Q: The target is the large ribosomal subunit protein bL9 from Brucella melitensis biotype 2: MEVILLERIGRLGQMGDTVKVKDGYARNFLLPQGKALRANEANKKKFEGQRAQLEAQNLERKNEAQAVADKLNGESFIVVRSAGETGQLYGSVSTRDIAEIITANGFTLHRNQVELNHPIKTIGLHEVSVSLHPEVQVKVMVNIARSTEEAECQAKGEDLTSIEAIYGIEEQPLSEEVFDDEDEAEDQA

The starting design is a 64-residue minibinder: SYYDEQLEALIKKMKKKIKKGELKSISSYPLLYFMKSYIKNKKVSKKLRKKGLKLFKKVAKRLR

Predicted complex (target, then binder):
């Protein structure tokens, strides 16, 4: 089925592109959600008449998503699960579980916005990508532990604040005076 | 670039935590984690990586 994209869709294309997709994808996802129109002459004219409005709406949605992304970016969410001595979970943590936890913390998400290749099956700190808009993705930390005490130990990660961790970042002299006033401003503000 | 925007957002969020006196909260540690990742990423501009590194060092010293 050929469709006209009303927004950028990952690997498919940009707003206004005519692309061929599987019928099921169009009928169950693109068309019902208003992400595309069926490619025919009437809809091509309809799109061209609406292009400026659609572009403005996309920019507005992107900016709204970016505002949420700024708040969500770098946040962590503790998940307490049972695990064996080797750190293997007896179950797993799915996209649904992650979306529910994030939503419980005041960030409304659907599980299809959580990007996982496979359910998580181990304890530890897991970097998870969240797509808030086709052009806006952020990373969050999912901290899976056997207890809240273990989660706190994992989050503190003694390596993050050690001299070795700091020096491991500094491959070349990056120490400059450009940022001194910002440190002082932080104390005053 | 996208990578610059991400590091810049993390820097702003960390600075807000410092202003609020929340630096010792557990939520500061994942911010350090992600900042470290972007500071090491050469797709981020050198100027911004230096800015992030300076803030990272300041925060890491305070958390020790």
């Amino acid at each position: 089925m050929e469709v006209i994209l009303l927004e950028r869709i990952g690997r498919l294309g940009q707003m206004g592109d005519t692309v061929k997709v599987k019928d099921g994808y169009a009928r169950n996802f693109l068309l019902p959600q208003g992400k595309a129109l069926r490619a025919n002459e009437a809809n091509k004219k309809k799109f061209e008449g609406q292009r400026a409005q659609l572009e403005a709406q996309n920019l507005e949605r992107k900016n709204e998503a970016q505002a949420v992304a700024d708040k969500l970016n770098g946040e962590s969410f503790i998940v307490v699960r049972s695990a064996g001595e080797t750190g293997q979970l007896y179950g797993s943590v799915s996209t649904r579980d992650i979306a529910e936890i994030i939503t419980a913390n005041g960030f409304t998400l659907h599980r299809n916005q959580v990007e996982l290749n496979h359910p998580i099956k181990t304890i530890g700190l897991h970097e998870v990508s969240v797509s808030l808009h086709p052009e806006v993705q952020v990373k969050v930390m999912v901290n899976i532990a056997r207890s809240t005490e273990e989660a706190e130990c994992q989050a503190k990660g003694e390596d993050l604040t050690s001299i070795e961790a700091i020096y491991g970042i500094e491959e070349q002299p990056l120490s400059e005076e450009v940022f001194d006033d910002e440190d002082e401003a932080e104390d005053q503000a | 670039s996208y990578y610059d925007e991400q590091l810049e957002a993390l820097i702003k969020k960390m600075k807000k935590k410092i202003k609020k006196g929340e630096l010792k909260s557990i939520s500061s540690y994942p911010l350090l984690y992600f900042m470290k990742s972007y500071i090491k990423n050469k797709k981020v501009s050198k100027k911004l990586r230096k800015k992030g590194l300076k803030l990272f060092k300041k925060v890491a010293k305070r958390l020790r």

How does it sit?

A: All structures and binding effects here are predictions, not measurements. The binder's first helix meets the target's Asn73 loop through Gln6, Leu10 and Lys13. Its second helix sets Phe34 among target Gly74, Glu127, Lys139, Val140 and Met141. Its third reaches target Ile166, Glu170 and Leu174.

Q: Up, down or flat: binding after the binder edit Leu10Glu?

A: Down, as predicted. Leu10 rests against target Asn73, and the mutant has no reliable placement. A charge probably suits this spot poorly. The starting design remains the parent sequence, which only an improvement replaces.

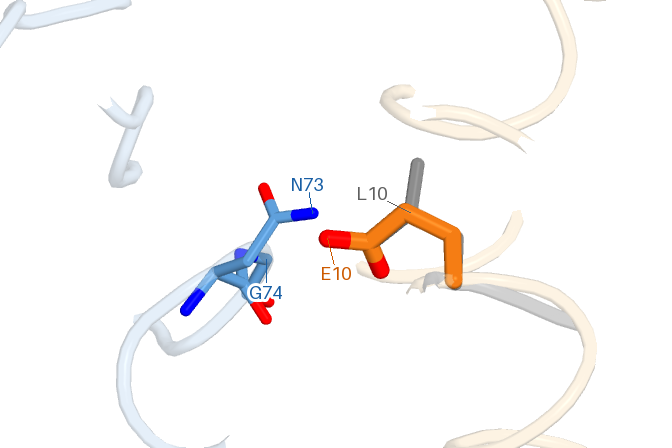
Leu10Glu is overlaid on the earlier pose near target Asn73 and Gly74, with the old side chain gray, the new orange and target residues blue. Throughout, dashed lines are the polar contacts of just the one model drawn; the text goes by what most predictions agree on, which may be fewer bonds.

Q: Suppose Lys13Arg, Pro30Leu and Phe56Leu go in. What happens?

A: Predicted binding decreases. Lys13 hydrogen-bonds to the target backbone at Asp70, Lys71 and Asn73 and pairs with Glu75, while Pro30 and Phe56 touch target Ser76 and Ile166. Arginine may fit that backbone cluster badly, but the mutant's pose is uncertain and any edit could be responsible.

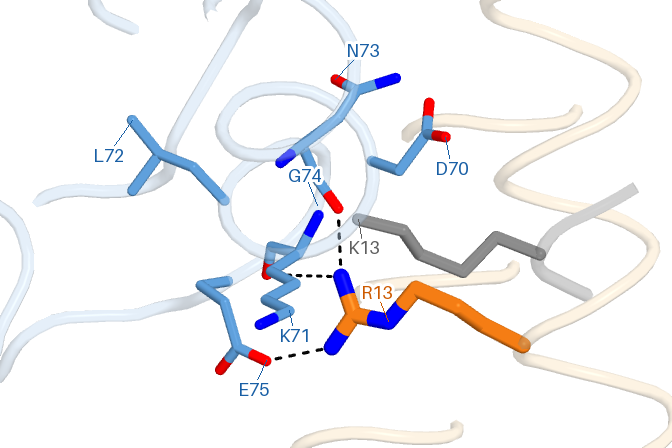
Lys13Arg is shown with target Asp70 through Glu75.

Q: How do Leu32Tyr and Lys51Met change binding?

A: They erode it in the model. Neither original residue holds a steady target contact, and the mutant's placement is unclear, so contacts don't explain the loss.

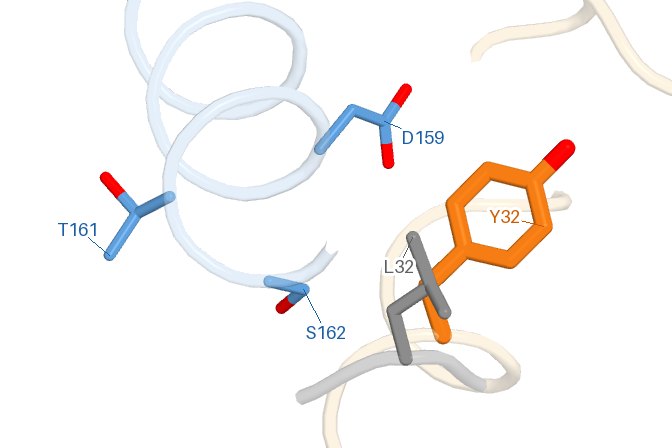
Leu32Tyr appears near target Asp159, Thr161 and Ser162.

Q: Would Lys51Val with Lys54Val help or hurt?

A: Neither, really, by prediction. The binder shifts, Val51 meets target Phe179, Val54 only grazes the target, and binder Tyr33 gains a hydrogen bond to target Glu127. These contacts bring no clear benefit, so the parent sequence stays.

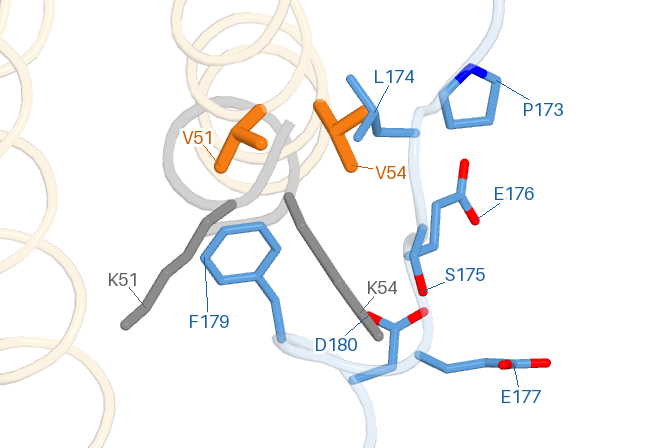
Lys51Val and Lys54Val are shown with target Leu174, Glu176 and Phe179.

Q: Does the Phe34Trp mutant lose affinity?

A: Yes, predicted affinity drops. Phe34 nestles between target Gly74 and the strand residues around Val140, whereas tryptophan yields no dependable pose. Its larger ring may not fit.

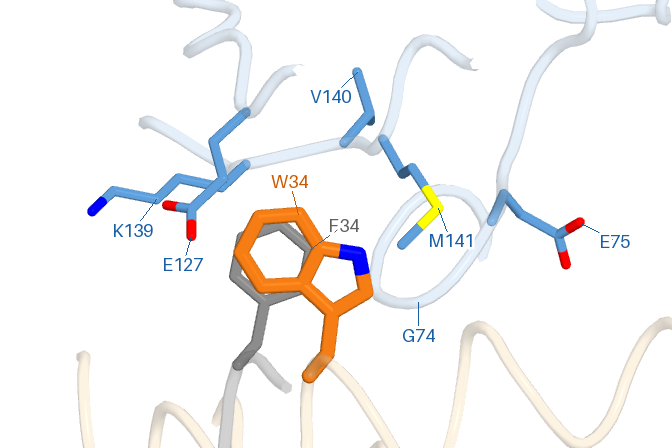
Phe34Trp appears among target Gly74, Glu127, Lys139 and Met141.

Q: Up, down or flat after Phe34Asn and Lys54Arg?

A: Down, in the model, with the pose unresolved. Lys54 only brushes target Glu176, so losing Phe34's broad nonpolar surface is the likelier cause, though it isn't isolated.

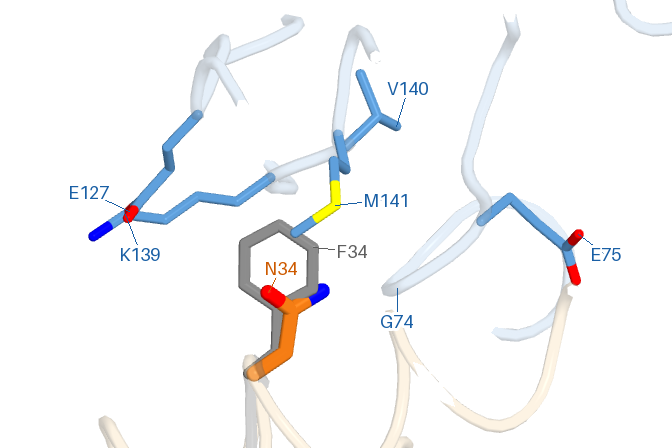
Phe34Asn is overlaid on the earlier pose by target Gly74, Val140 and Met141.

Q: What happens with Tyr29Asp, Lys50Phe and Lys54Arg?

A: Expected binding decreases. In the parent sequence, Tyr29 lies against target Ala155 and Lys156, and Lys50 against target Leu174. Aspartate would offer less packing surface than tyrosine, but the mutant has no trustworthy pose and the cause stays open.

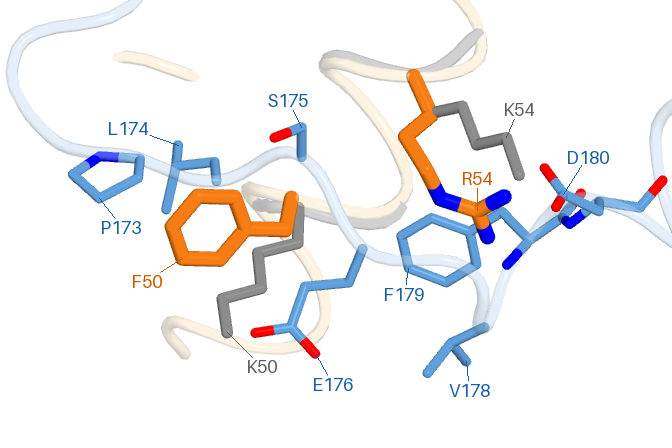
Lys50Phe and Lys54Arg are overlaid on the earlier pose near target Leu174 and Glu176.

Q: Briefly, how do Lys15Arg, Lys36Arg and Lys51Met change binding?

A: They boost predicted binding. Lys36 merely skims target Ala165, whereas Arg36 forms a salt bridge with target Glu158, bonds to Asp159's backbone and touches Leu160 and Ile169. Binder Tyr33 gains a bond to target Glu127, while Phe56 leaves target Ile166. Arg15 and Met51 make no lasting contact, so Arg36's longer reach and extra hydrogen-bond donors are a plausible but unproven explanation. All three edits enter the parent sequence.

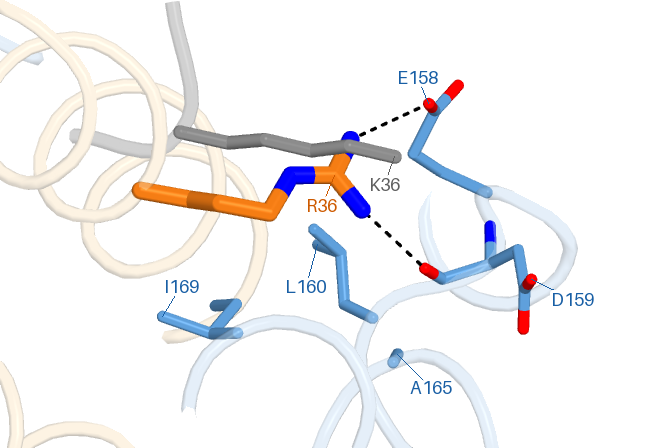
Lys36Arg is shown with target Glu158, Asp159, Leu160 and Ile169.

Q: Would Leu10Phe help or hurt?

A: Hurt, and badly, by prediction. Leucine's contact with target Asn73 gives way to an uncertain pose. Since glutamate also fares poorly, the site seems to need leucine's size and shape as well as its nonpolar character.

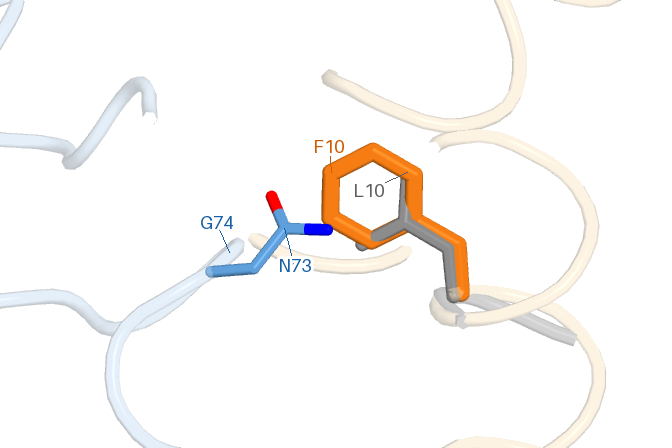
Leu10Phe is overlaid on the earlier pose beside target Asn73 and Gly74.

Q: Does the Gln6Asn mutant lose affinity?

A: No, it gains predicted affinity and becomes the parent sequence. Gln6 hydrogen-bonds to target Asn73. Asn6 bonds to that residue through its own backbone, rests against it and also bonds to target Gln137's backbone. The shorter amide apparently bridges the two better. Binder Glu5 also meets target Gln66, although Arg36 loses its backbone bond and Tyr29 its contact with target Ala155.

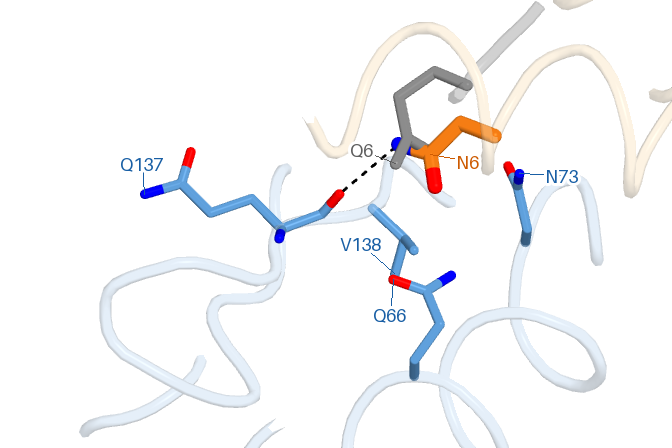
Gln6Asn appears with target Gln66, Asn73 and Gln137.

Q: Up, down or flat after Glu5Arg, Ala9Val and Lys57Arg?

A: Up, in the model. Arg5 keeps the contact with target Gln66 and adds a salt bridge to Asp70, which glutamate would tend to repel. Val9 covers target Asn73 as well as the Asp70 that alanine touches. Arg57 still meets target Glu170, but without lysine's salt bridge or Ile166 contact. The first-helix edits may drive the gain, and all three carry forward.

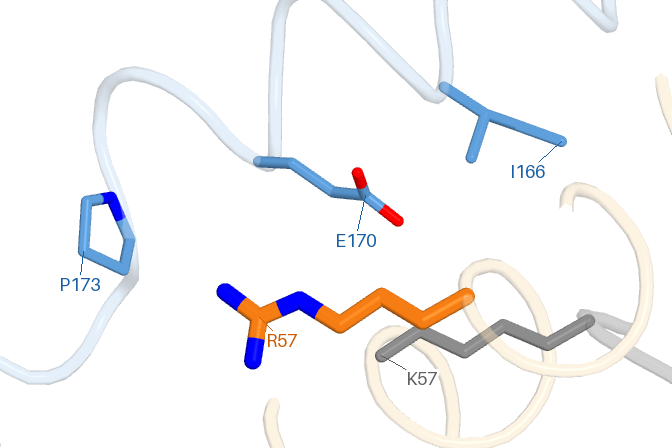
Lys57Arg is shown with target Ile166, Glu170 and Pro173.

Q: Suppose Ser25Ala, Pro30Leu and Tyr33Glu go in. What happens?

A: Computed binding decreases sharply, with no settled pose. Ser25 hardly reaches the target, but Pro30 touches target Ser76, and Tyr33 bonds to target Glu127 while lying against Met141 and Glu158. Glutamate between those acids could be repelled, though Pro30Leu may also contribute.

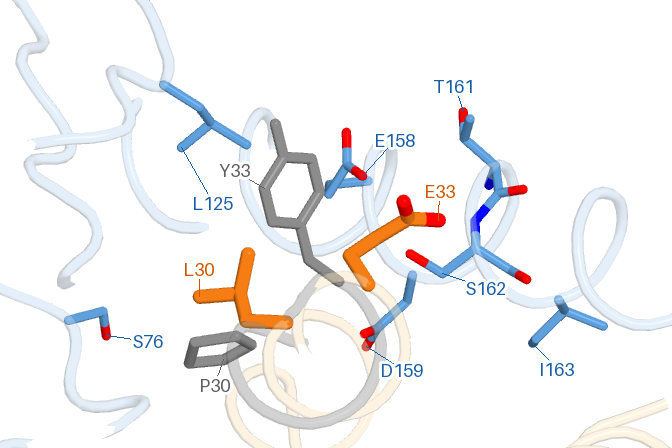
Tyr33Glu and Pro30Leu are overlaid on the earlier pose near target Ser76, Glu158 and Asp159.

Q: How do Phe34Leu and Arg36Leu change binding?

A: They severely erode predicted binding and leave the placement uncertain. The mutant gives up both the central aromatic ring and the charge that pairs with target Glu158. Either loss could matter.

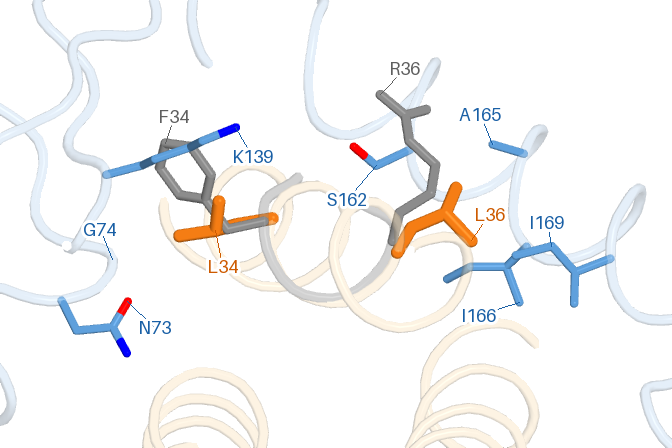
Phe34Leu and Arg36Leu are overlaid on the earlier pose near target Gly74, Lys139 and Ala165.

Q: Would Pro30Ser with Leu31His help or hurt?

A: Help, by prediction. Ser30 trades proline's contact with target Ser76 for a hydrogen bond to Gly74's backbone. His31 keeps leucine's contact with target Gly74 and bonds to Glu75, as binder Ser27 now does too. This target loop seems to reward polar partners. Both edits join the parent sequence, their separate shares unknown.

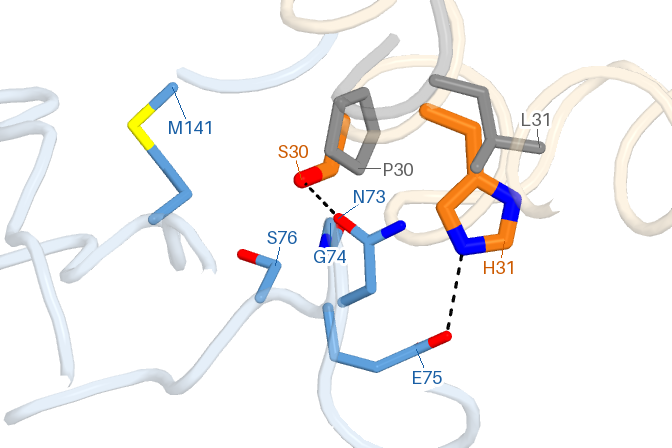
Pro30Ser and Leu31His appear with target Gly74, Glu75 and Ser76.

Q: Does the mutant with Tyr38Val, Lys50Arg and Ala60Pro lose affinity?

A: Yes, much of its predicted affinity is lost, and no clear pose emerges. Tyr38 and Lys50 make little or no target contact here, while Ala60 sits against target Thr161 and Ile166. Proline may disrupt the third helix, though its effect isn't isolated.

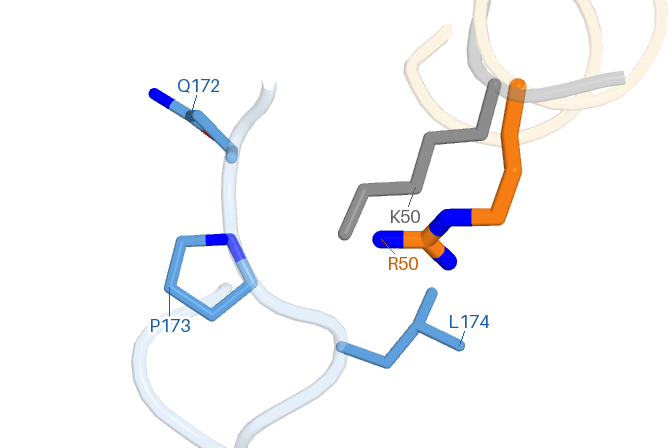
Lys50Arg is overlaid on the earlier pose near target Gln172, Pro173 and Leu174.

Q: Up, down or flat after Lys24Tyr, Leu32Met and Arg57Val?

A: Far down, in the model. Val57 still touches target Ile166 but cannot make the hydrogen bonds Arg57 now donates to the backbone of target Ile166 and Ile169. Met32 loosens the contact with target Leu160, Tyr24 finds no steady partner, and binder Ser27 loses its bond to target Glu75. Several losses probably add up.

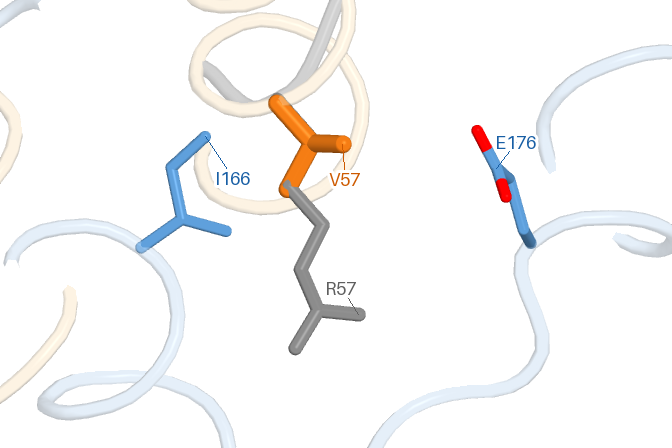
Arg57Val is shown near target Ile166 and Glu176, with the old binder overlaid on the new pose.

Q: What happens with Tyr29Trp and Phe56Ile?

A: Predicted binding stays about the same. Trp29 keeps target Ala155 and Lys156 and adds Gly157 and Glu158, but Ile56 only grazes target Ile169, where phenylalanine rests. Gains and losses may cancel, and the parent sequence is kept.

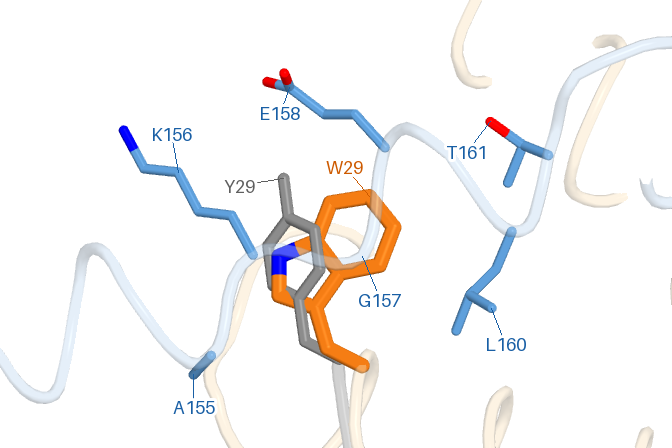
Tyr29Trp appears with target Ala155 through Glu158.

Q: Which design comes out best overall?

A: The one carrying Glu5Arg, Gln6Asn, Ala9Val, Lys15Arg, Pro30Ser, Leu31His, Lys36Arg, Lys51Met and Lys57Arg. It is predicted to bind far better than the start, with a confidently modelled interface: SYYDRNLEVLIKKMRKKIKKGELKSISSYSHLYFMRSYIKNKKVSKKLRKMGLKLFRKVAKRLR

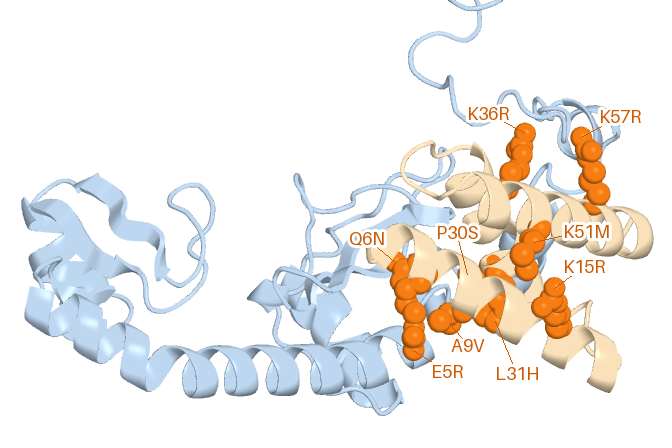
The final complex shows the target in pale blue and the binder in pale orange, with side chains that differ from the start as orange spheres.

Q: What does this target want from a binder?

A: The predictions favor keeping Leu10 against target Asn73 and Phe34 against the strand residues around target Val140, with polar partners nearby. Asparagine at binder position 6 has the most direct support. Grouped edits suggest Arg5 and Val9 by target Asp70, Lys13, Ser30 and His31 along the target's Asn73 to Glu75 loop, and Tyr33 at target Glu127. They also favor arginines at 36 and 57 near target Ile169, although Arg36's salt bridge is absent from the final model.

The predictions disfavor glutamate or phenylalanine at binder position 10 and every replacement tried for Phe34. Less certainly, they argue against acids at 29 and 33, leucine at 30, aliphatic replacements for Arg36 and Arg57, and proline in the third helix.